# A helical minibinder against a DUF1330 domain-containing protein

The starting design is a 90-residue minibinder that lays its third helix across a mostly helical face of the target, a DUF1330 domain-containing protein. The preceding loop touches one edge of the site, and the fourth helix runs along another.

Target sequence: MSTETRHIDATEAQVQTLVTAAQHNDSPVVMVNLLAFNDGAGRDSYLRYAQAVQPHLDRVGASIVYVGDATHTVIGGEDAPWWDTILLVQYPSRAKFLEMVLDPGYRDIAEYRTAALQTSGLIATEQWIAN

Starting binder: GLDFDEVLRNADDPAARQRFVDYLYELLAELGLSAEFNPNDPYVDALVAYYTLKSNGHAEAAERLWERFEEAHERAREAREAAERLGLSR

In silico complex, binder last:
């Protein structure tokens, strides 16, 4: 099955949208990773990815802000998607995220992420409330 | 032609970034294309040019541009990391 059909990799149109956003906004971005693991060894494969990706996060100045396993839905409809893990990663800019994911060294280890996930989401956000 | 290595090693200099933008503008203009560029970020500018070329039927030119840019970008990153590891002023 295609990594685009499972929503694991961005489509070309989604990449172009992100490039346009990076062109007009160089402020820090928090990427919301919504992760649904494959049965069996999916979580173990994601842990391998998490270890392998750390140097790449460091290289672009990114940091993990939060990671948590979902335990239950508190508010939501019966048709709402379920995610096993929610991971927030802050990048200095959208451009730095693009630099990481387009780097050939990153693409080599991204196969662990592909093998880990049944489906996923990735959402760029701006901080809503600055204290 | 423009020296991509020189530009990327001096990317903190606004003049180097502007030379890169001018190069990309001229490259697109030779093919009857145009795009808006942000001189603050050569990586994003290279991607804008890449997708502009690819989306307008110039995939080979897009790949040549990206290969050249990516190689120079990697060399600039490696040079910076090597200097930091050695703690040298040069």
């Amino acid at each position: 099955m295609s990594t685009e059909t499972r929503h694991i990799d961005a489509t070309e149109a989604q990449v172009q949208t992100l490039v346009t956003a990076a062109q007009h906004n160089d402020s820090p971005v928090v990427m919301v990773n919504l992760l649904a693991f494959n049965d069996g060894a999916g979580r173990d494969s994601y842990l391998r990815y998490a270890q392998a990706v750390q140097p790449h996060l460091d290289r672009v100045g990114a940091s993990i802000v939060y990671v948590g396993d979902a335990t239950h839905t508190v508010i939501g409809g019966e048709d709402a998607p379920w995610w096993d893990t929610i991971l927030l990663v802050q990048y200095p800019s959208r451009a730095k995220f693009l630099e990481m994911v387009l780097d050939p060294g990153y693409r080599d280890i991204a196969e662990y992420r592909t093998a880990a996930l049944q489906t996923s989401g990735l959402i760029a956000t701006e901080q809503w409330i600055a204290n | 032609g423009l020296d991509f290595d020189e530009v990327l090693r001096n990317a903190d200099d606004p003049a180097a970034r502007q030379r890169f933008v001018d190069y990309l503008y001229e490259l697109l203009a030779e093919l009857g294309l145009s795009a808006e560029f942000n001189p603050n970020d050569p990586y994003v500018d290279a991607l804008v040019a890449y997708y502009t070329l690819k989306s307008n039927g110039h995939a080979e030119a897009a790949e040549r541009l990206w290969e050249r840019f990516e190689e120079a970008h990697e060399r600039a990153r490696e040079a910076r990391e090597a200097a930091e590891r050695l703690g040298l002023s040069r």

On binder helix 3, Tyr43, Val44, Leu47 and Tyr51 cover a largely nonpolar patch that includes target Val15, Val19, Ala95, Leu98 and Leu102. Helix 4 passes target Arg59, Asp103 and Pro104. All structures and outcomes here are computed, and none has been checked by experiment. Each variant is compared with the parent sequence, meaning the best design up to that point.

## Helix 3 and the C-terminal tail

Binder Tyr51 rests against target Glu12, Val15 and Gln16, and Tyr51Phe removes its hydroxyl. The replacement is predicted to be harmless but no improvement, so it is not kept. Phenylalanine touches the same residues, while binder Val48 picks up target Gln23. In this pose the hydroxyl seems to matter little.

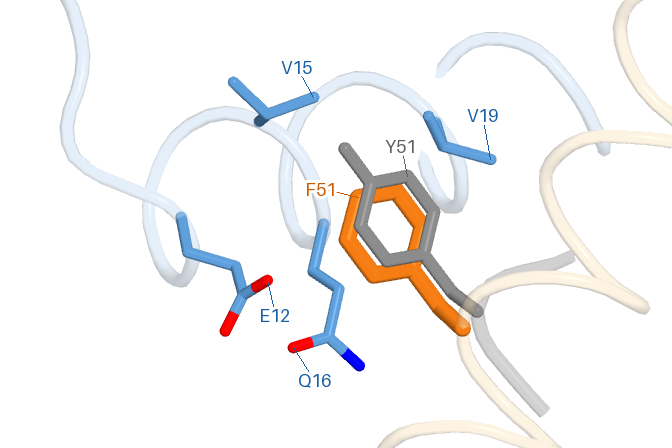
Tyr51Phe, with the old side chain in gray, the new one in orange, and target Glu12, Val15, Gln16 and Val19 in blue. In every panel, a dashed line is a polar contact in that particular model; some don't hold up in repeat predictions, and the text doesn't count them.

Tyr43Leu puts a smaller, branched side chain in place of a ring that lies on target Leu98 and Glu99. This variant comes out ahead in the prediction and becomes the parent sequence. Leu43 sits against target Ala95, Lys96 and Glu99, and the binder shifts on the surface. Binder Leu47 trades target Val19 for Ala95, binder Val48 reaches target Gln23, and binder Tyr50 meets target Leu102, while binder Val44 leaves target Ala22 and Ala95. The gain may owe as much to this reseating as to the leucine's own contacts.

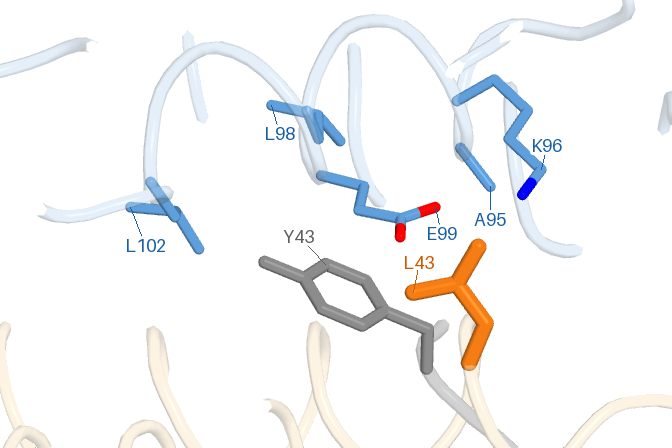
Tyr43Leu beside target Ala95, Lys96, Leu98, Glu99 and Leu102.

In the binder's tail, Ser89Arg adds a positive charge where serine makes no lasting contact with the target. The prediction is essentially unchanged, and serine stays. Arginine finds no stable partner either, which probably explains the indifference.

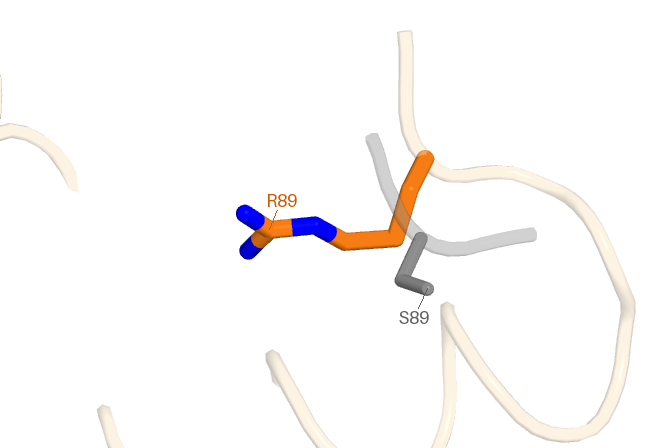
Ser89Arg, with no target residue near enough to be drawn.

Back on helix 3, Val44Ser makes a side chain that leans on target Gln23 smaller and polar. It is predicted to be very harmful and is discarded. The binder can no longer be placed reliably, so there are no new contacts to read. Valine's nonpolar bulk may be needed to seat this part of the helix.

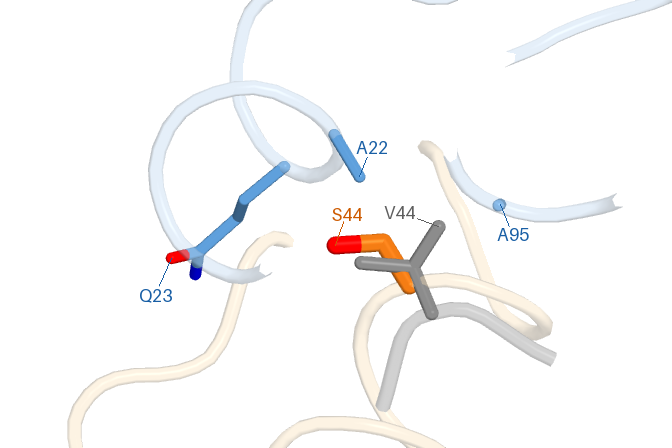
Val44Ser with target Ala22, Gln23 and Ala95.

Leu43Ala trims the side chain lying on target Ala95, Lys96 and Glu99 to a methyl group. The variant falls far behind in the prediction, and leucine is retained. No trustworthy arrangement of the complex emerges. Taken with the original tyrosine, this suggests a preference for intermediate size: alanine fills too little space, while the ring holds the binder in a less favorable position.

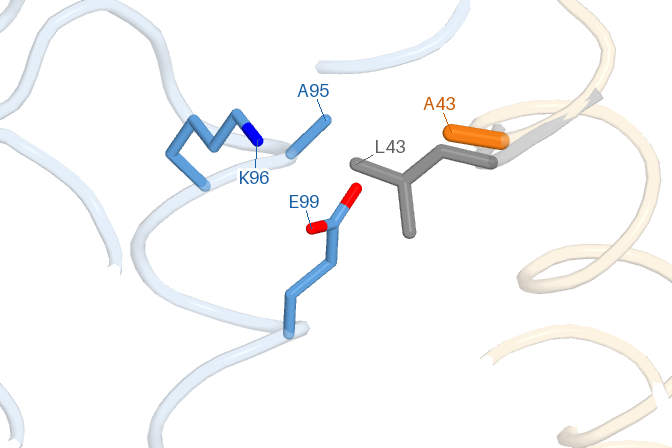
Leu43Ala with target Ala95, Lys96 and Glu99.

Binder Leu47 contacts target Ala95 and Leu98, and Leu47Gln brings an amide into that spot. The result is inferior by the score and is not carried forward. Glutamine keeps those neighbors and even forms a hydrogen bond to the backbone of target Ala95. That bond probably fails to repay the cost of stripping water from a polar group in nonpolar surroundings.

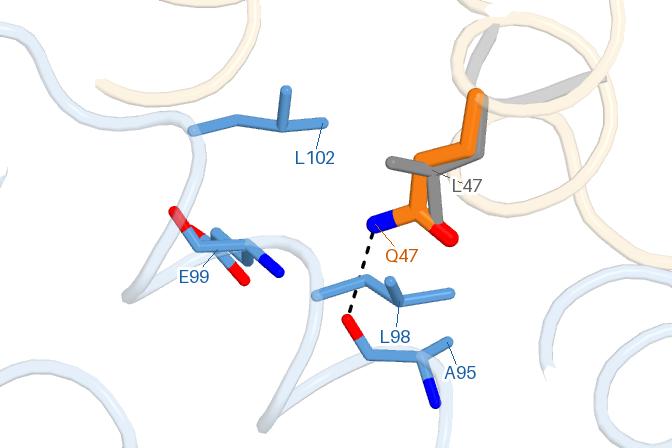
Leu47Gln among target Ala95, Leu98, Glu99 and Leu102.

## Around target Arg107 and Leu102

On helix 4, Glu63Ser removes a carboxylate that forms a salt bridge with target Arg107. By the score this variant is far inferior, so glutamate remains. The modelled complex has no dependable pose. Serine has neither the reach nor the charge to replace the bridge, which may help fix the binder's orientation, though weakening of the binder's own helix could also contribute.

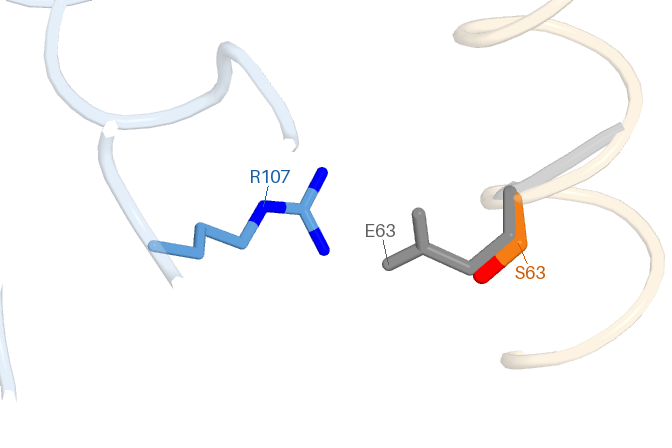
Glu63Ser, with the variant superimposed on the parent sequence's pose, beside target Arg107.

Tyr50Trp enlarges the binder ring that touches target Leu102. The replacement is predicted to be strongly harmful and is dropped. With the binder's placement now uncertain, the cause cannot be read from contacts. The broader indole may not fit, or the tyrosine hydroxyl may be missed.

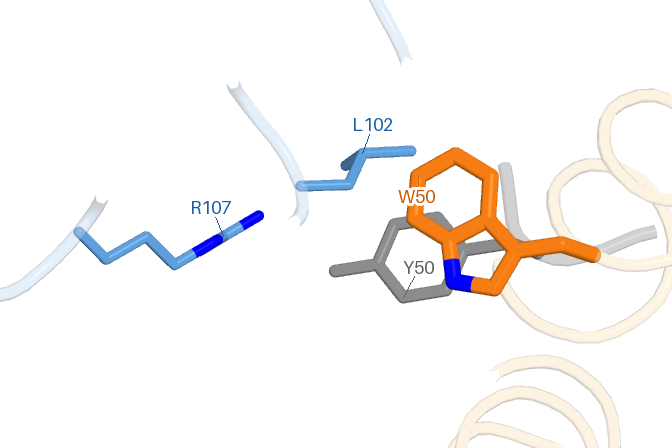
Tyr50Trp near target Leu102 and Arg107.

In the current parent sequence, binder Tyr51 lies against target Val15, Val19, Leu98 and Leu102, and Tyr51Phe is tried in this setting. It comes out ahead in the prediction and is carried forward with Leu43. Phenylalanine keeps the same partners, all of them nonpolar, so the likely benefit is no longer having to bury a hydroxyl among them. In the starting pose, where this replacement made no difference, the ring's neighbors included the polar target residues Glu12 and Gln16. The value of a replacement can evidently change once the binder moves.

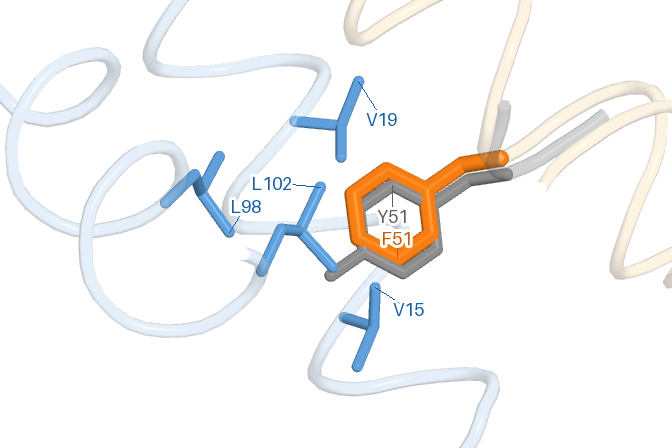
Tyr51Phe against target Val15, Val19, Leu98 and Leu102.

## The polar rim: helix 4 and the loop before helix 3

Binder Glu70 forms a salt bridge with target Arg59 but also presses against target Asp103, another negative charge. Glu70Tyr substitutes a neutral aromatic ring. This is predicted to be helpful, and it joins the parent sequence. Tyr70 lies across target Glu99, Asp103 and Pro104 and hydrogen-bonds to Asp103. Nearby, binder Trp66 gains a hydrogen bond to the backbone of target Leu102, and binder His73 now rests on target Glu99 and hydrogen-bonds to it. Relief of the repulsion and a closer fit of helix 4 plausibly outweigh the lost salt bridge.

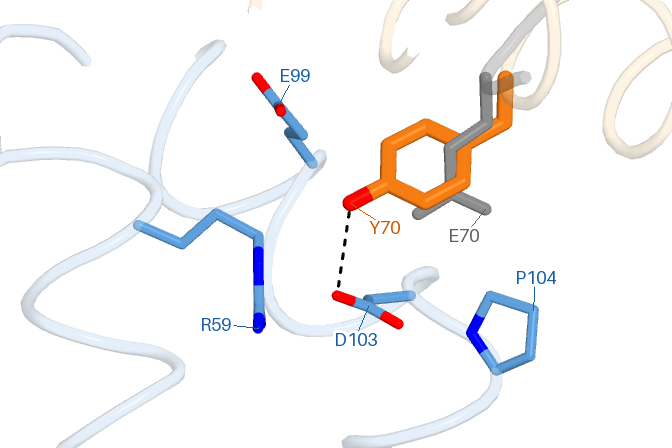
Glu70Tyr with target Arg59, Glu99, Asp103 and Pro104.

In the loop, Glu36Asp shortens a binder residue whose backbone hydrogen-bonds to target Gln23. The variant is about level by the score and is not adopted. Aspartate keeps the bond, as one would expect of a contact that does not use the side chain.

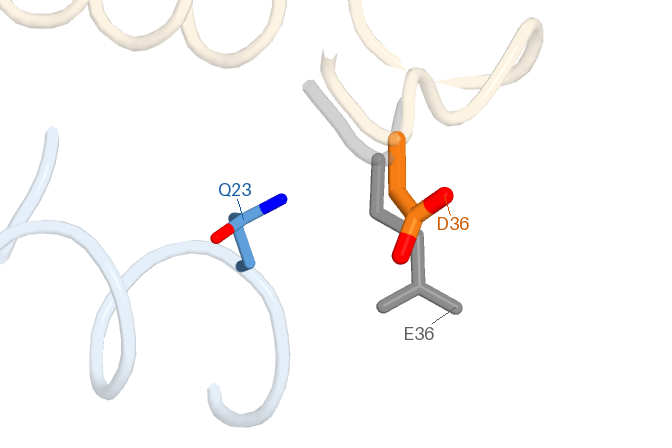
Glu36Asp next to target Gln23.

Glu74Arg reverses the charge of a binder residue sitting near the similarly charged target Glu99. The prediction puts it neither ahead nor behind, and Glu74 stays. Arg74 forms a salt bridge with target Asp103, binder Arg77 forms one with target Glu99, and binder Tyr70 adds a hydrogen bond to target Arg59. These attractive-looking contacts do not explain the flat result, although charge pairs exposed to water often contribute little.

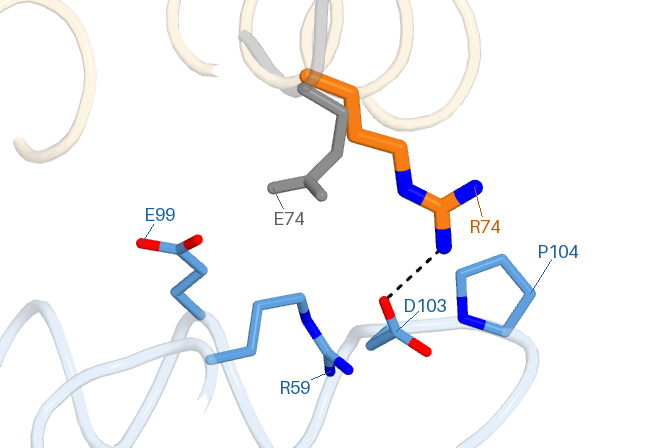
Glu74Arg with target Arg59, Glu99, Asp103 and Pro104.

His73Tyr changes the binder ring that both touches and hydrogen-bonds to target Glu99. It is predicted to be harmless, with no gain, leaving the parent sequence as it is. Tyr73 still lies on target Glu99 but bonds to target Lys96, while binder Tyr70 picks up a bond to Glu99. One polar arrangement seems to stand in for the other.

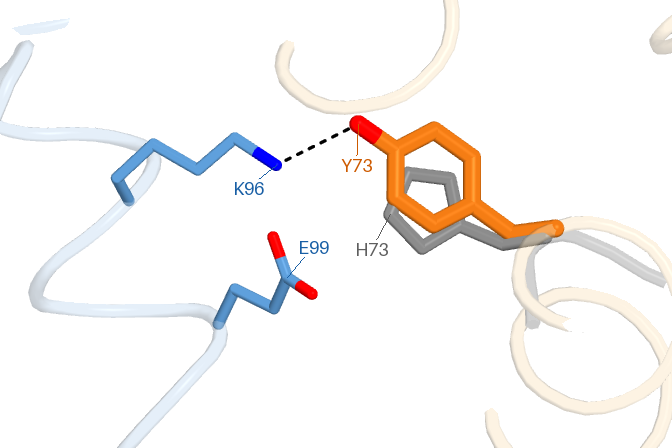
His73Tyr beside target Lys96 and Glu99.

Tyr70Ala removes the binder side chain that covers target Glu99, Asp103 and Pro104 and bonds to Asp103. This variant comes out behind in the prediction, so tyrosine is kept. Alanine makes no persistent contact, binder Trp66 loses its bond to the target backbone, and binder His73 no longer rests on target Glu99. Binder Glu74 also ceases to sit near that glutamate, consistent with helix 4 easing away. Since alanine is uncharged too, tyrosine appears to offer more than the mere absence of a negative charge.

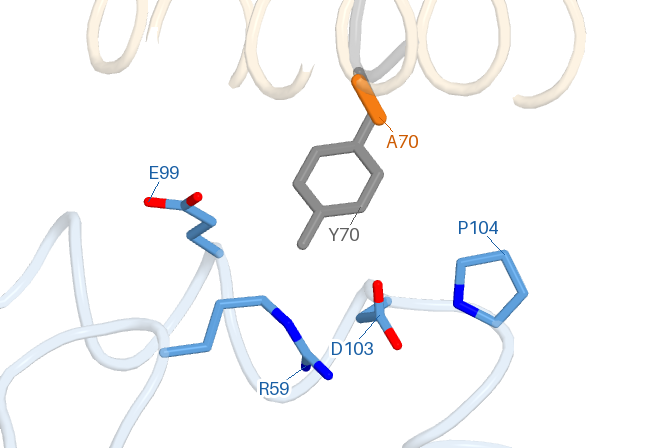
Tyr70Ala with target Arg59, Glu99, Asp103 and Pro104.

## Helix 3 beside target Glu12

Binder Ser55 only grazes target Glu12, and Ser55Gly takes its side chain away. The predicted effect is neutral, and serine stays. Glycine has no regular contact with the target, suggesting that the original touch is worth little.

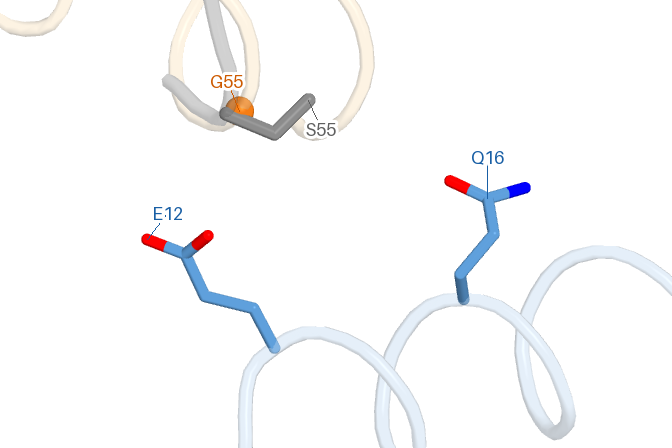
Ser55Gly near target Glu12 and Gln16.

Ser55Thr adds a methyl group to the same serine at the fringe of target Glu12. It is neither superior nor inferior by the score and is not retained. Threonine does settle against Glu12, but a little more contact with a flexible, peripheral side chain apparently adds nothing useful.

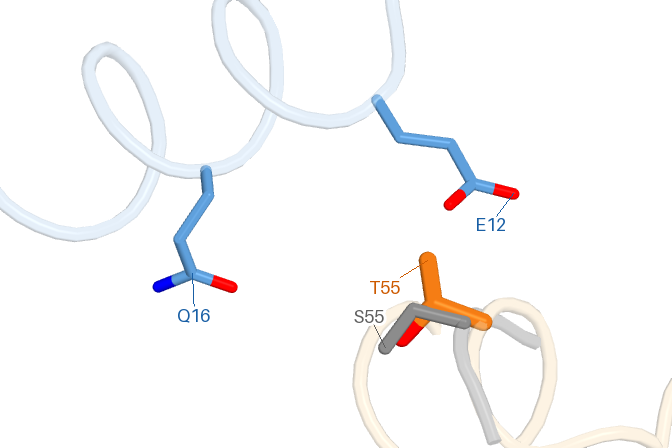
Ser55Thr near target Glu12 and Gln16.

## The interface as a whole

The best design carries Tyr43Leu, Tyr51Phe and Glu70Tyr. It comes out far ahead of the starting design in the prediction, and its interface is modelled with confidence.

Final binder: GLDFDEVLRNADDPAARQRFVDYLYELLAELGLSAEFNPNDPLVDALVAYFTLKSNGHAEAAERLWERFYEAHERAREAREAAERLGLSR

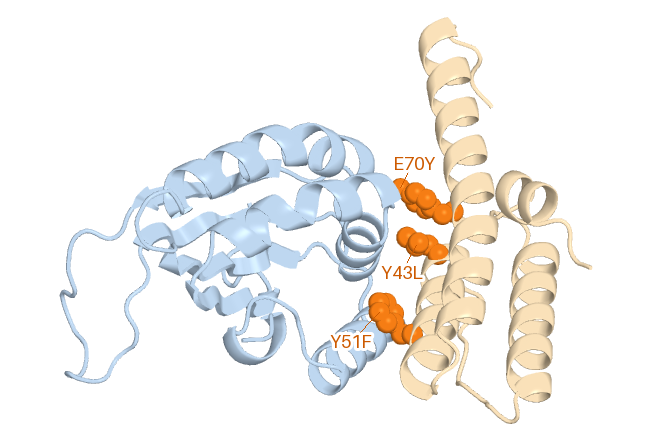
The whole final complex, with the target in pale blue, the binder in pale orange and the side chains that differ from the start as orange spheres.

The predictions favor a binder that meets the target's nonpolar patch with well-sized, largely hydrophobic side chains on helix 3: leucine at 43 and 47, valine at 44, tyrosine at 50 and, once Leu43 has reseated the helix, phenylalanine at 51. On helix 4 they favor glutamate at 63, opposite target Arg107, and at 70 a neutral ring that can cover the acidic rim and hydrogen-bond to target Asp103. Binder positions 36, 55, 73, 74 and 89 tolerate the replacements tried without gaining from them, even where new contacts appear.

The changes to avoid, by these predictions, are cutting position 43 or 70 down to alanine, making 44 or 47 polar, enlarging 50 to tryptophan, and giving up the glutamate at 63.